# Mutating a minibinder against a BON domain-containing protein

The target was a BON domain-containing protein from *Nitrosomonas* sp.

Target sequence: MVITTKVHEAILDESSLRPFDINVRTTKGVVELSGLVNSRDDMYKAIAIARSVSGIKFIKNDQRIPGTGDY

Starting binder sequence: SNFNSGGGNLAKLSDKEIERLIKIYLKTLRKEYGLSDKSVDLIFQLVLSTVMEKKYMKIPVTLSTFEEILQEVVNFVLEEEAEQ

Computed backbone of the complex, before any changes:
Amino acid sequence: MVITTKVHEAILDESSLRPFDINVRTTKGVVELSGLVNSRDDMYKAIAIARSVSGIKFIKNDQRIPGTGDY
Amino acid sequence: SNFNSGGGNLAKLSDKEIERLIKIYLKTLRKEYGLSDKSVDLIFQLVLSTVMEKKYMKIPVTLSTFEEILQEVVNFVLEEEAEQ
């Protein structure tokens, strides 16, 4: 199973993250997470879930919180 | 946790201290290895993301932990530049 698919499925299994439609891309062992979430706690949770998938070297966080310009 | 009798400088680093340390190390590494702007930015972003993971997992980021993270990211990025 491709790393991208495993990470995406793991995020969708977390019910609190499912509404955010978080996008996942993987290039040479770096997983990039993007999309709009409501809080930094949501960002951190998605990152930690992605890390649980084997074969990932690093995670690049490009998630955003709407209305603030913050991540 | 901290004890008065020993342990050296194992205190948790703040987010601002971590950003400052990354910049200091990258300035030296950029000159020594001739890193591109893209590689410097990637190192910065990957170290920050890894620190965020540690914080969510409630793993303290001390100077030694920071240095391990930085070493791994730098090694990865240098390998990527060599293949480009």

All structures and outcomes here were computed, and none was checked by experiment.

## 1. Phe76 to Met

Mutating Phe76 to Met, in the binder's third helix, was predicted to be damaging. Neither this variant nor the starting design could be placed reliably on the target, so no contact explained the loss. The starting design remained the running best.

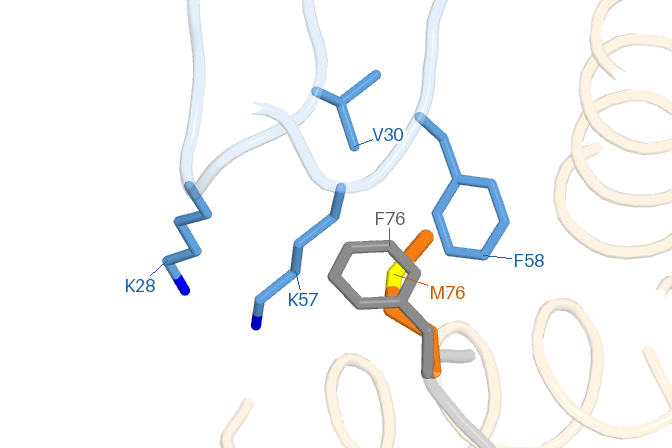
Binder Phe76 (gray) to Met (orange), with target Lys28, Val30, Lys57 and Phe58 in blue. Dashes in these pictures mark polar contacts in a single prediction; some don't hold up in repeat predictions, and the text doesn't count them.

## 2. Met52 to Phe

Met52 to Phe, in binder helix 2, was predicted to be tolerated. One large nonpolar side chain replaced another, and the binding mode stayed uncertain. With nothing gained, the mutation was not kept.

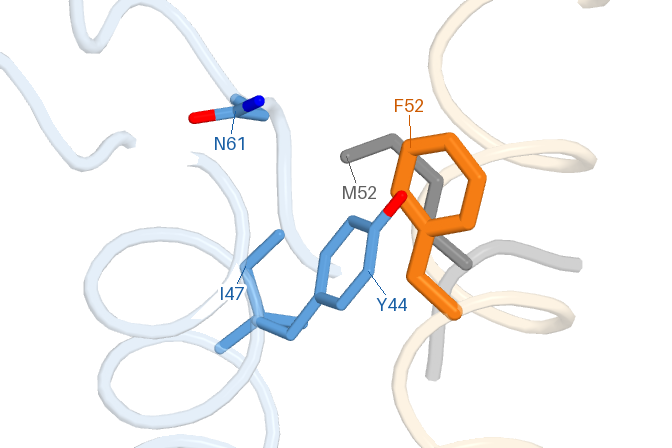
Binder Met52 to Phe, with target Tyr44, Ile47 and Asn61.

## 3. Phe76 to Asn

The predicted effect of binder Phe76 to Asn was negative. Again there was no dependable model of the complex. Since both a flexible nonpolar chain and a small amide fell short of Phe, the aromatic ring may have mattered.

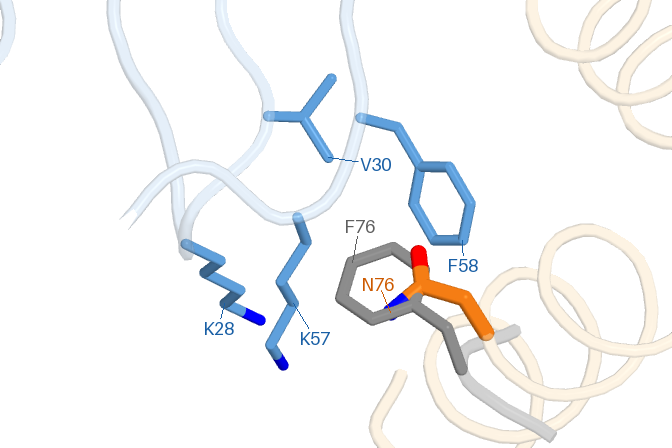
Binder Phe76 to Asn, with target Lys28, Val30, Lys57 and Phe58.

## 4. Leu46 to Met

In binder helix 2, Leu46 to Met was predicted to be harmful. The side chain stayed hydrophobic but lost its branch. With the binder's placement unresolved, the cost could not be traced to a contact, and Leu stayed.

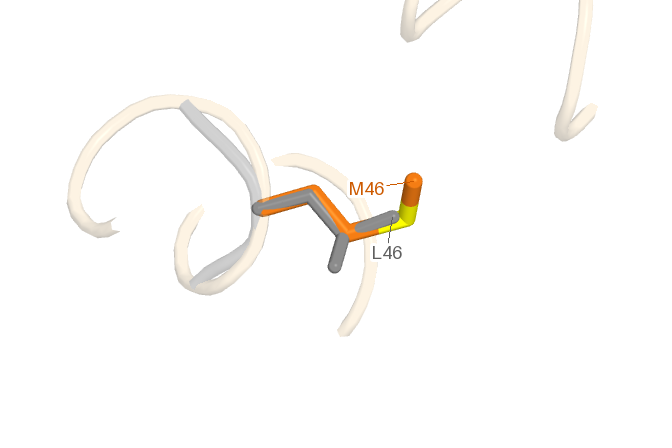
Binder Leu46 to Met, with the old binder laid onto the new pose and no target residue near enough to draw.

## 5. Glu53 to Gln

Glu53 to Gln, also in binder helix 2, was predicted to be harmless. Removing the negative charge while preserving the shape did not settle how the binder sat, and the running best was unchanged.

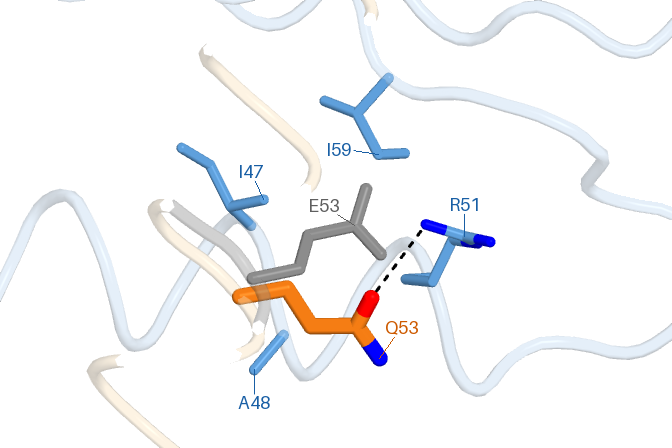
Binder Glu53 to Gln, with target Ile47, Ala48, Arg51 and Ile59.

## 6. Tyr56 to His and Thr65 to Glu

Tyr56 to His in binder helix 2, together with Thr65 to Glu in helix 3, was predicted to be advantageous. For the first time, the binder adopted a credible position on the target. Its His56 rested against Tyr44 in a target helix, while its Glu65 made no lasting contact.

Ring-against-ring packing suits an exposed tyrosine, but residues outside an interface can also matter, so neither mutation could be credited alone. Both were carried forward.

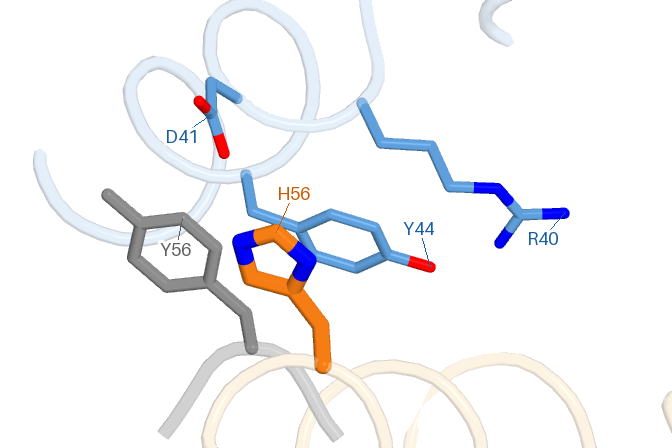
Binder Tyr56 to His, with the old binder laid onto the new pose, beside target Arg40, Asp41 and Tyr44.

## 7. Ser49 to Thr

Ser49 to Thr, in binder helix 2, was predicted to be helpful. Ser had formed a hydrogen bond to the backbone of Asn61 in a target strand. Thr preserved that bond and also packed against target Ile59 and Asn61. Elsewhere, binder His56 gained a hydrogen bond to target Asp41.

Thr retains the hydroxyl of Ser and adds a methyl group, which probably filled space beside the strand without sacrificing the polar contact. This variant became the running best.

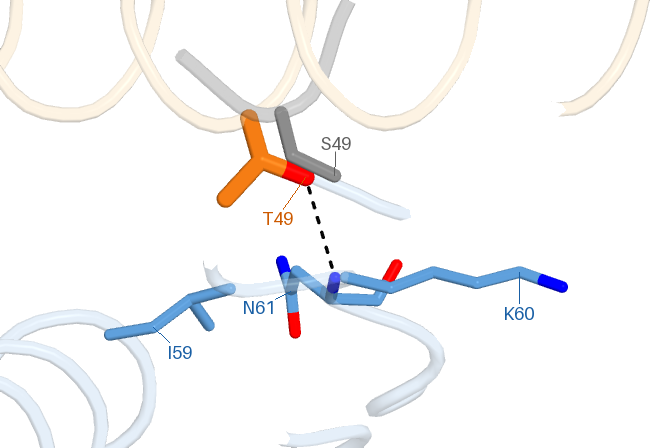
Binder Ser49 to Thr, with target Ile59, Lys60 and Asn61.

## 8. Met52 to Ala

Binder Met52 to Ala was predicted to be severely damaging. In the running best, Met lay against target Tyr44 and Tyr71; with Ala, the binder no longer docked convincingly. A lone methyl group was presumably too short to reach those rings, and Met was retained.

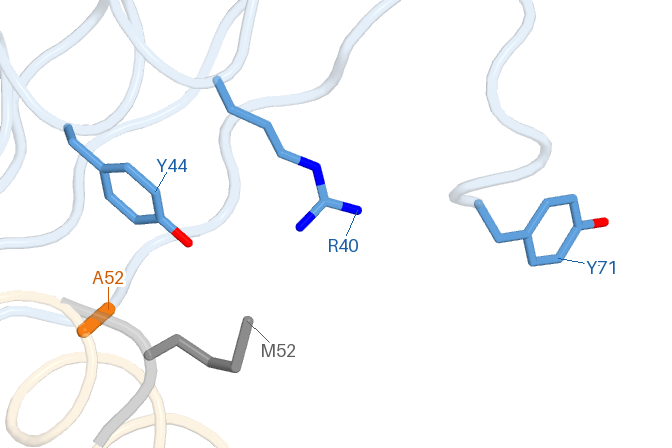
Binder Met52 to Ala, with target Arg40, Tyr44 and Tyr71.

## 9. Gln84 to Thr

The predicted effect of Gln84 to Thr, at the binder's C-terminus, was neutral. Both side chains only grazed target Lys28, so little seemed to depend on this position. Binder Glu19 stopped packing against target Tyr71, at no evident cost. The mutation was not adopted.

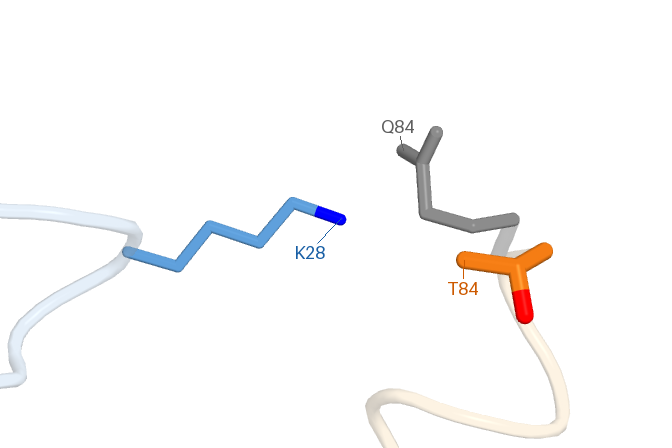
Binder Gln84 to Thr, with target Lys28.

## 10. Asp15 to Leu

Asp15 to Leu, in binder helix 1, was predicted to be harmful. Asp had formed a salt bridge with target Arg40, whereas Leu merely brushed that residue and target Tyr44. Target Tyr71 also lost its hydrogen bond and packing with binder Glu19, and its packing with binder Met52.

New packing between binder Thr49 and target Ile47 did not compensate. The positively charged arginine apparently favored a carboxylate over a hydrocarbon, and Asp stayed.

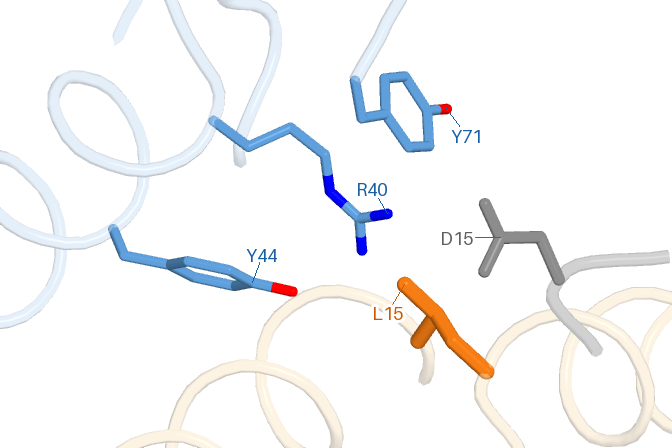
Binder Asp15 to Leu, with target Arg40, Tyr44 and Tyr71.

## 11. His56 to Tyr and Phe76 to Ser

Combining His56 to Tyr with Phe76 to Ser in the binder had a negative predicted effect. Like His, Tyr packed against target Arg40, Asp41 and Tyr44 and hydrogen-bonded to Asp41. Binder Phe76 had covered target Val30, Lys57 and Phe58, but Ser reached only Phe58. Binder Glu72 picked up contact with target Phe58, while binder Met52 lost touch with target Tyr71.

Removing the broad nonpolar ring at position 76 was the likelier cause, in line with the earlier Met and Asn variants, although this pair did not isolate it. Neither mutation was kept.

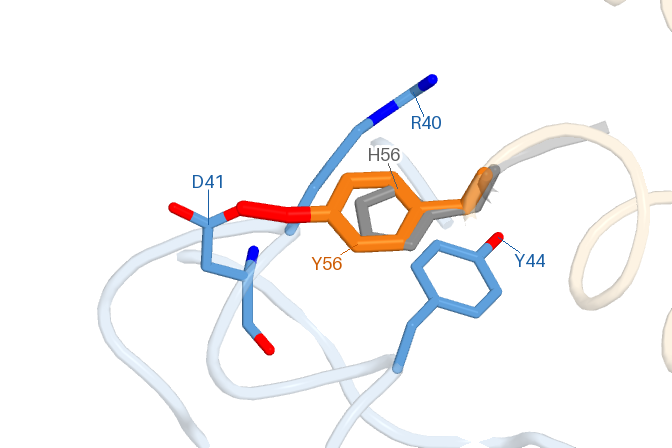
Binder His56 to Tyr, with target Arg40, Asp41 and Tyr44.

## 12. Leu46 to Gln

Binder Leu46 to Gln was predicted to be very harmful. Leu had nestled against Val30, Phe58 and Lys60 on the target's strands, and with Gln no reliable complex emerged. An amide was probably a poor match for this largely nonpolar patch. Because Met had also done worse, the branched shape of Leu may have counted alongside its hydrophobicity. Leu was retained.

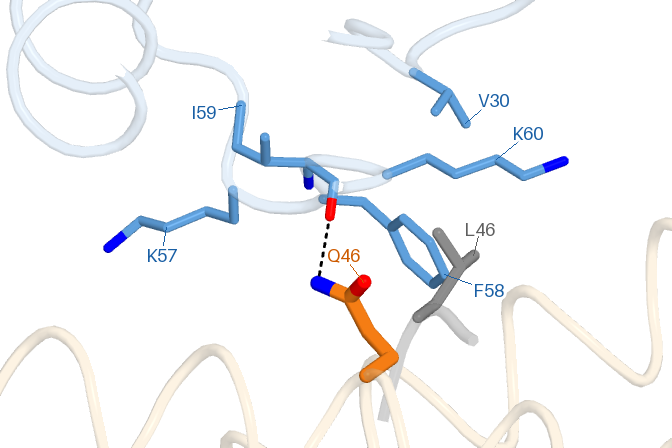
Binder Leu46 to Gln, with target Val30, Lys57, Phe58, Ile59 and Lys60.

## 13. Met57 to Phe

The predicted effect of Met57 to Phe, in binder helix 2, was positive. Met had not engaged the target consistently, whereas Phe settled against target Tyr44 and Ala48. A rigid, flat ring plausibly covered this helical surface better than a flexible chain, with the small alanine leaving room for it. The mutation joined the running best.

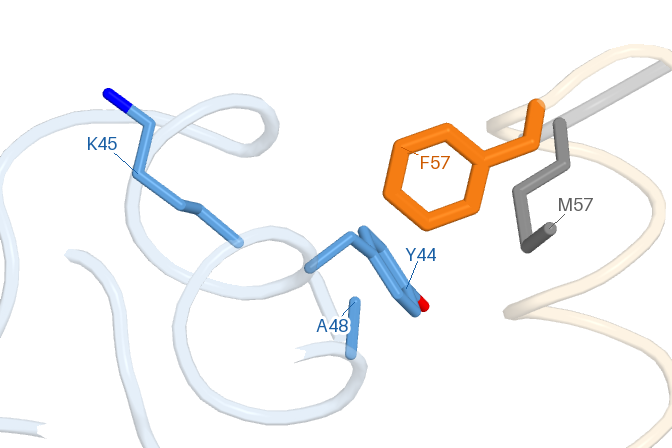
Binder Met57 to Phe, with target Tyr44, Lys45 and Ala48.

## 14. Phe57 to Tyr and Glu80 to Arg

Binder Phe57 to Tyr, paired with Glu80 to Arg in helix 3, was predicted to be damaging. Tyr still packed against target Tyr44 and added a hydrogen bond to its backbone, but lost contact with target Ala48. Arg stayed against target Lys28 without the salt bridge that Glu had made.

Either the reduced nonpolar packing or the meeting of like charges could have been responsible. The new hydrogen bond did not rescue the variant, and both mutations were dropped.

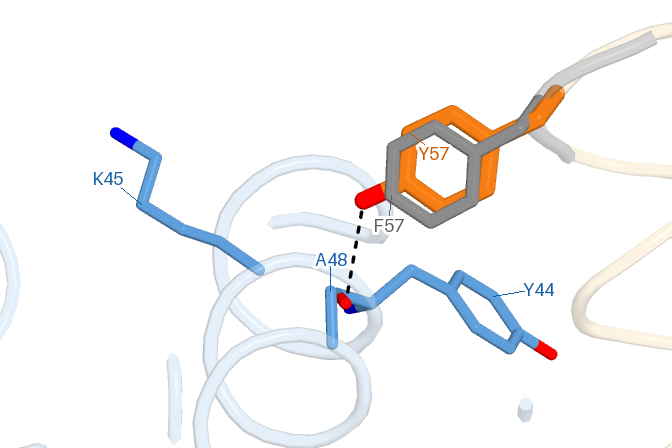
Binder Phe57 to Tyr, with target Tyr44, Lys45 and Ala48.

## 15. Arg30 to Lys

In binder helix 1, Arg30 to Lys was predicted to be tolerated. Neither residue held a persistent contact with the target, and the positive charge was conserved, which probably explained the lack of change. The running best kept Arg.

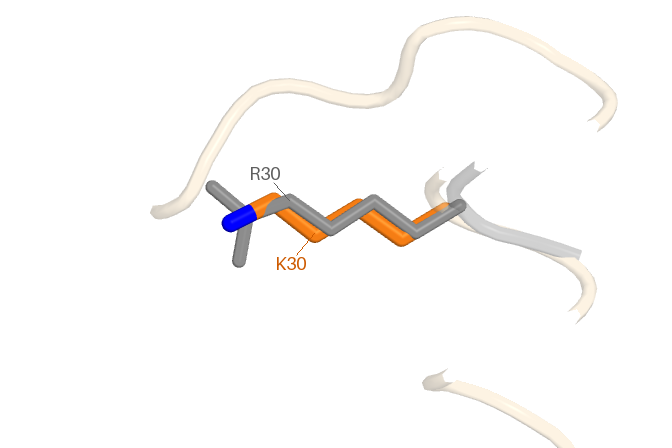
Binder Arg30 to Lys, with no target residue near enough to draw.

## 16. Met52 to Glu and His56 to Tyr

The predicted effect of binder Met52 to Glu with His56 to Tyr was strongly negative. Glu packed against target Tyr44 and hydrogen-bonded to it, but lacked the contact Met had made with target Tyr71. Binder Tyr56 preserved the contacts with target Asp41 and Tyr44, though not Arg40. The binder also lost the salt bridge from Asp15 to target Arg40, along with the Glu19 hydrogen bond and Leu48 packing at target Tyr71.

A charge at position 52 may have disrupted a site suited to nonpolar bulk, consistent with the Phe and Ala variants. Its share could not be separated from that of Tyr56, and neither was kept.

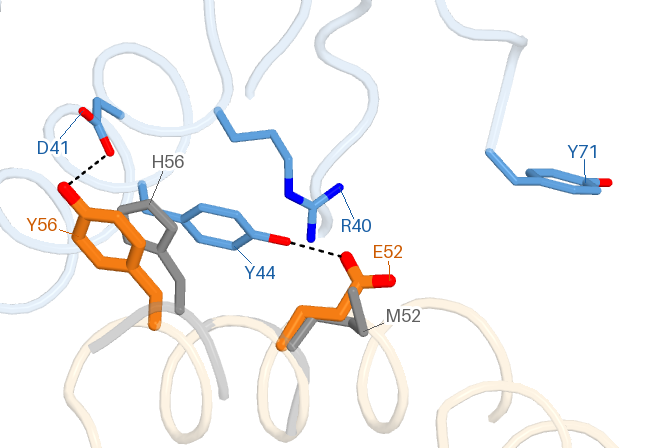
Binder His56 to Tyr and Met52 to Glu, with target Arg40, Asp41, Tyr44 and Tyr71.

## 17. Ile69 to Phe

Ile69 to Phe, in binder helix 3, was predicted to be advantageous. Ile had made no stable contact, but Phe reached target Phe58. Binder Glu72 also came to rest against that ring, and binder Thr50 gained a hydrogen bond to target Arg51. The longer aromatic side chain probably closed a gap over the target's strand, and it was carried forward.

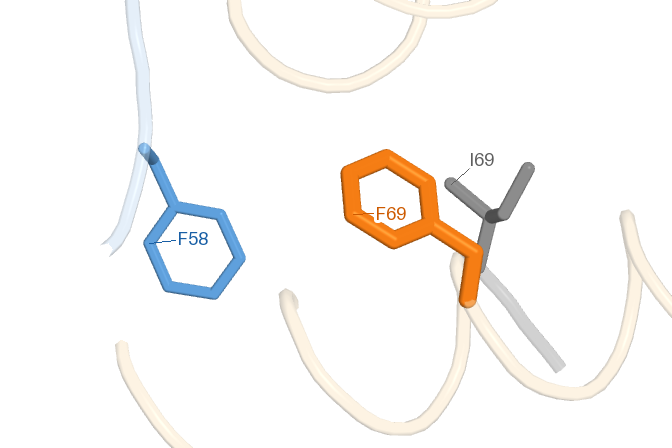
Binder Ile69 to Phe, with target Phe58.

## The resulting design

Variant 17 was the best overall. It carried Ser49 to Thr, Tyr56 to His, Met57 to Phe, Thr65 to Glu and Ile69 to Phe. It was predicted to be far better than the starting design, with a confidently modelled interface.

Final binder sequence: SNFNSGGGNLAKLSDKEIERLIKIYLKTLRKEYGLSDKSVDLIFQLVLTTVMEKKHFKIPVTLSEFEEFLQEVVNFVLEEEAEQ

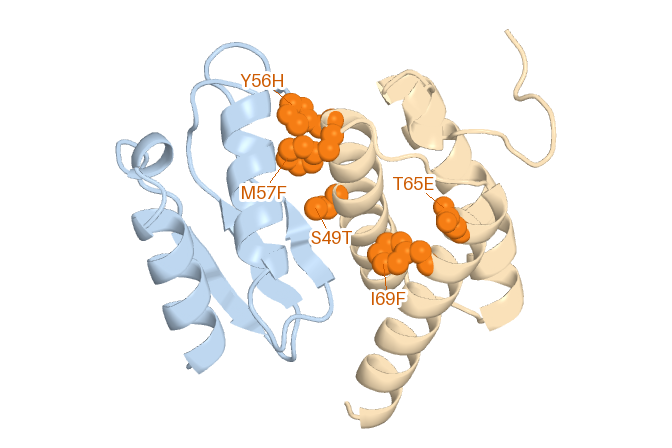
The final complex, with the target in pale blue, the binder in pale orange and the side chains that differ from the start as orange spheres.

## What this target wants from a binder

The predictions favored an interface carried mainly by binder helices 2 and 3. Around target Tyr44, they favored a large nonpolar residue at binder position 52 and Phe at 57, with His56 packing alongside and hydrogen-bonding to target Asp41. Around target Phe58, they favored the binder's branched Leu46 and aromatic Phe69 and Phe76. Binder Thr49 combined packing with hydrogen bonds to the backbone of target Ile59 and Asn61.

Acidic binder residues complemented the target's positive charges: Asp15, Glu53 and Glu80 formed modelled salt bridges with target Arg40, Arg51 and Lys28, respectively. Support was clearest for Asp15, since Glu80 changed only in a pair and Glu53 only before the complex was well defined.

The predictions argued against shrinking binder position 52, making 46 polar, removing the ring at 76 or replacing the acid at 15 with a hydrophobic residue. Less certainly, they disfavored a negative charge at 52 and a positive one at 80. Variants that gained a hydrogen bond while giving up packing and a salt bridge fared worse.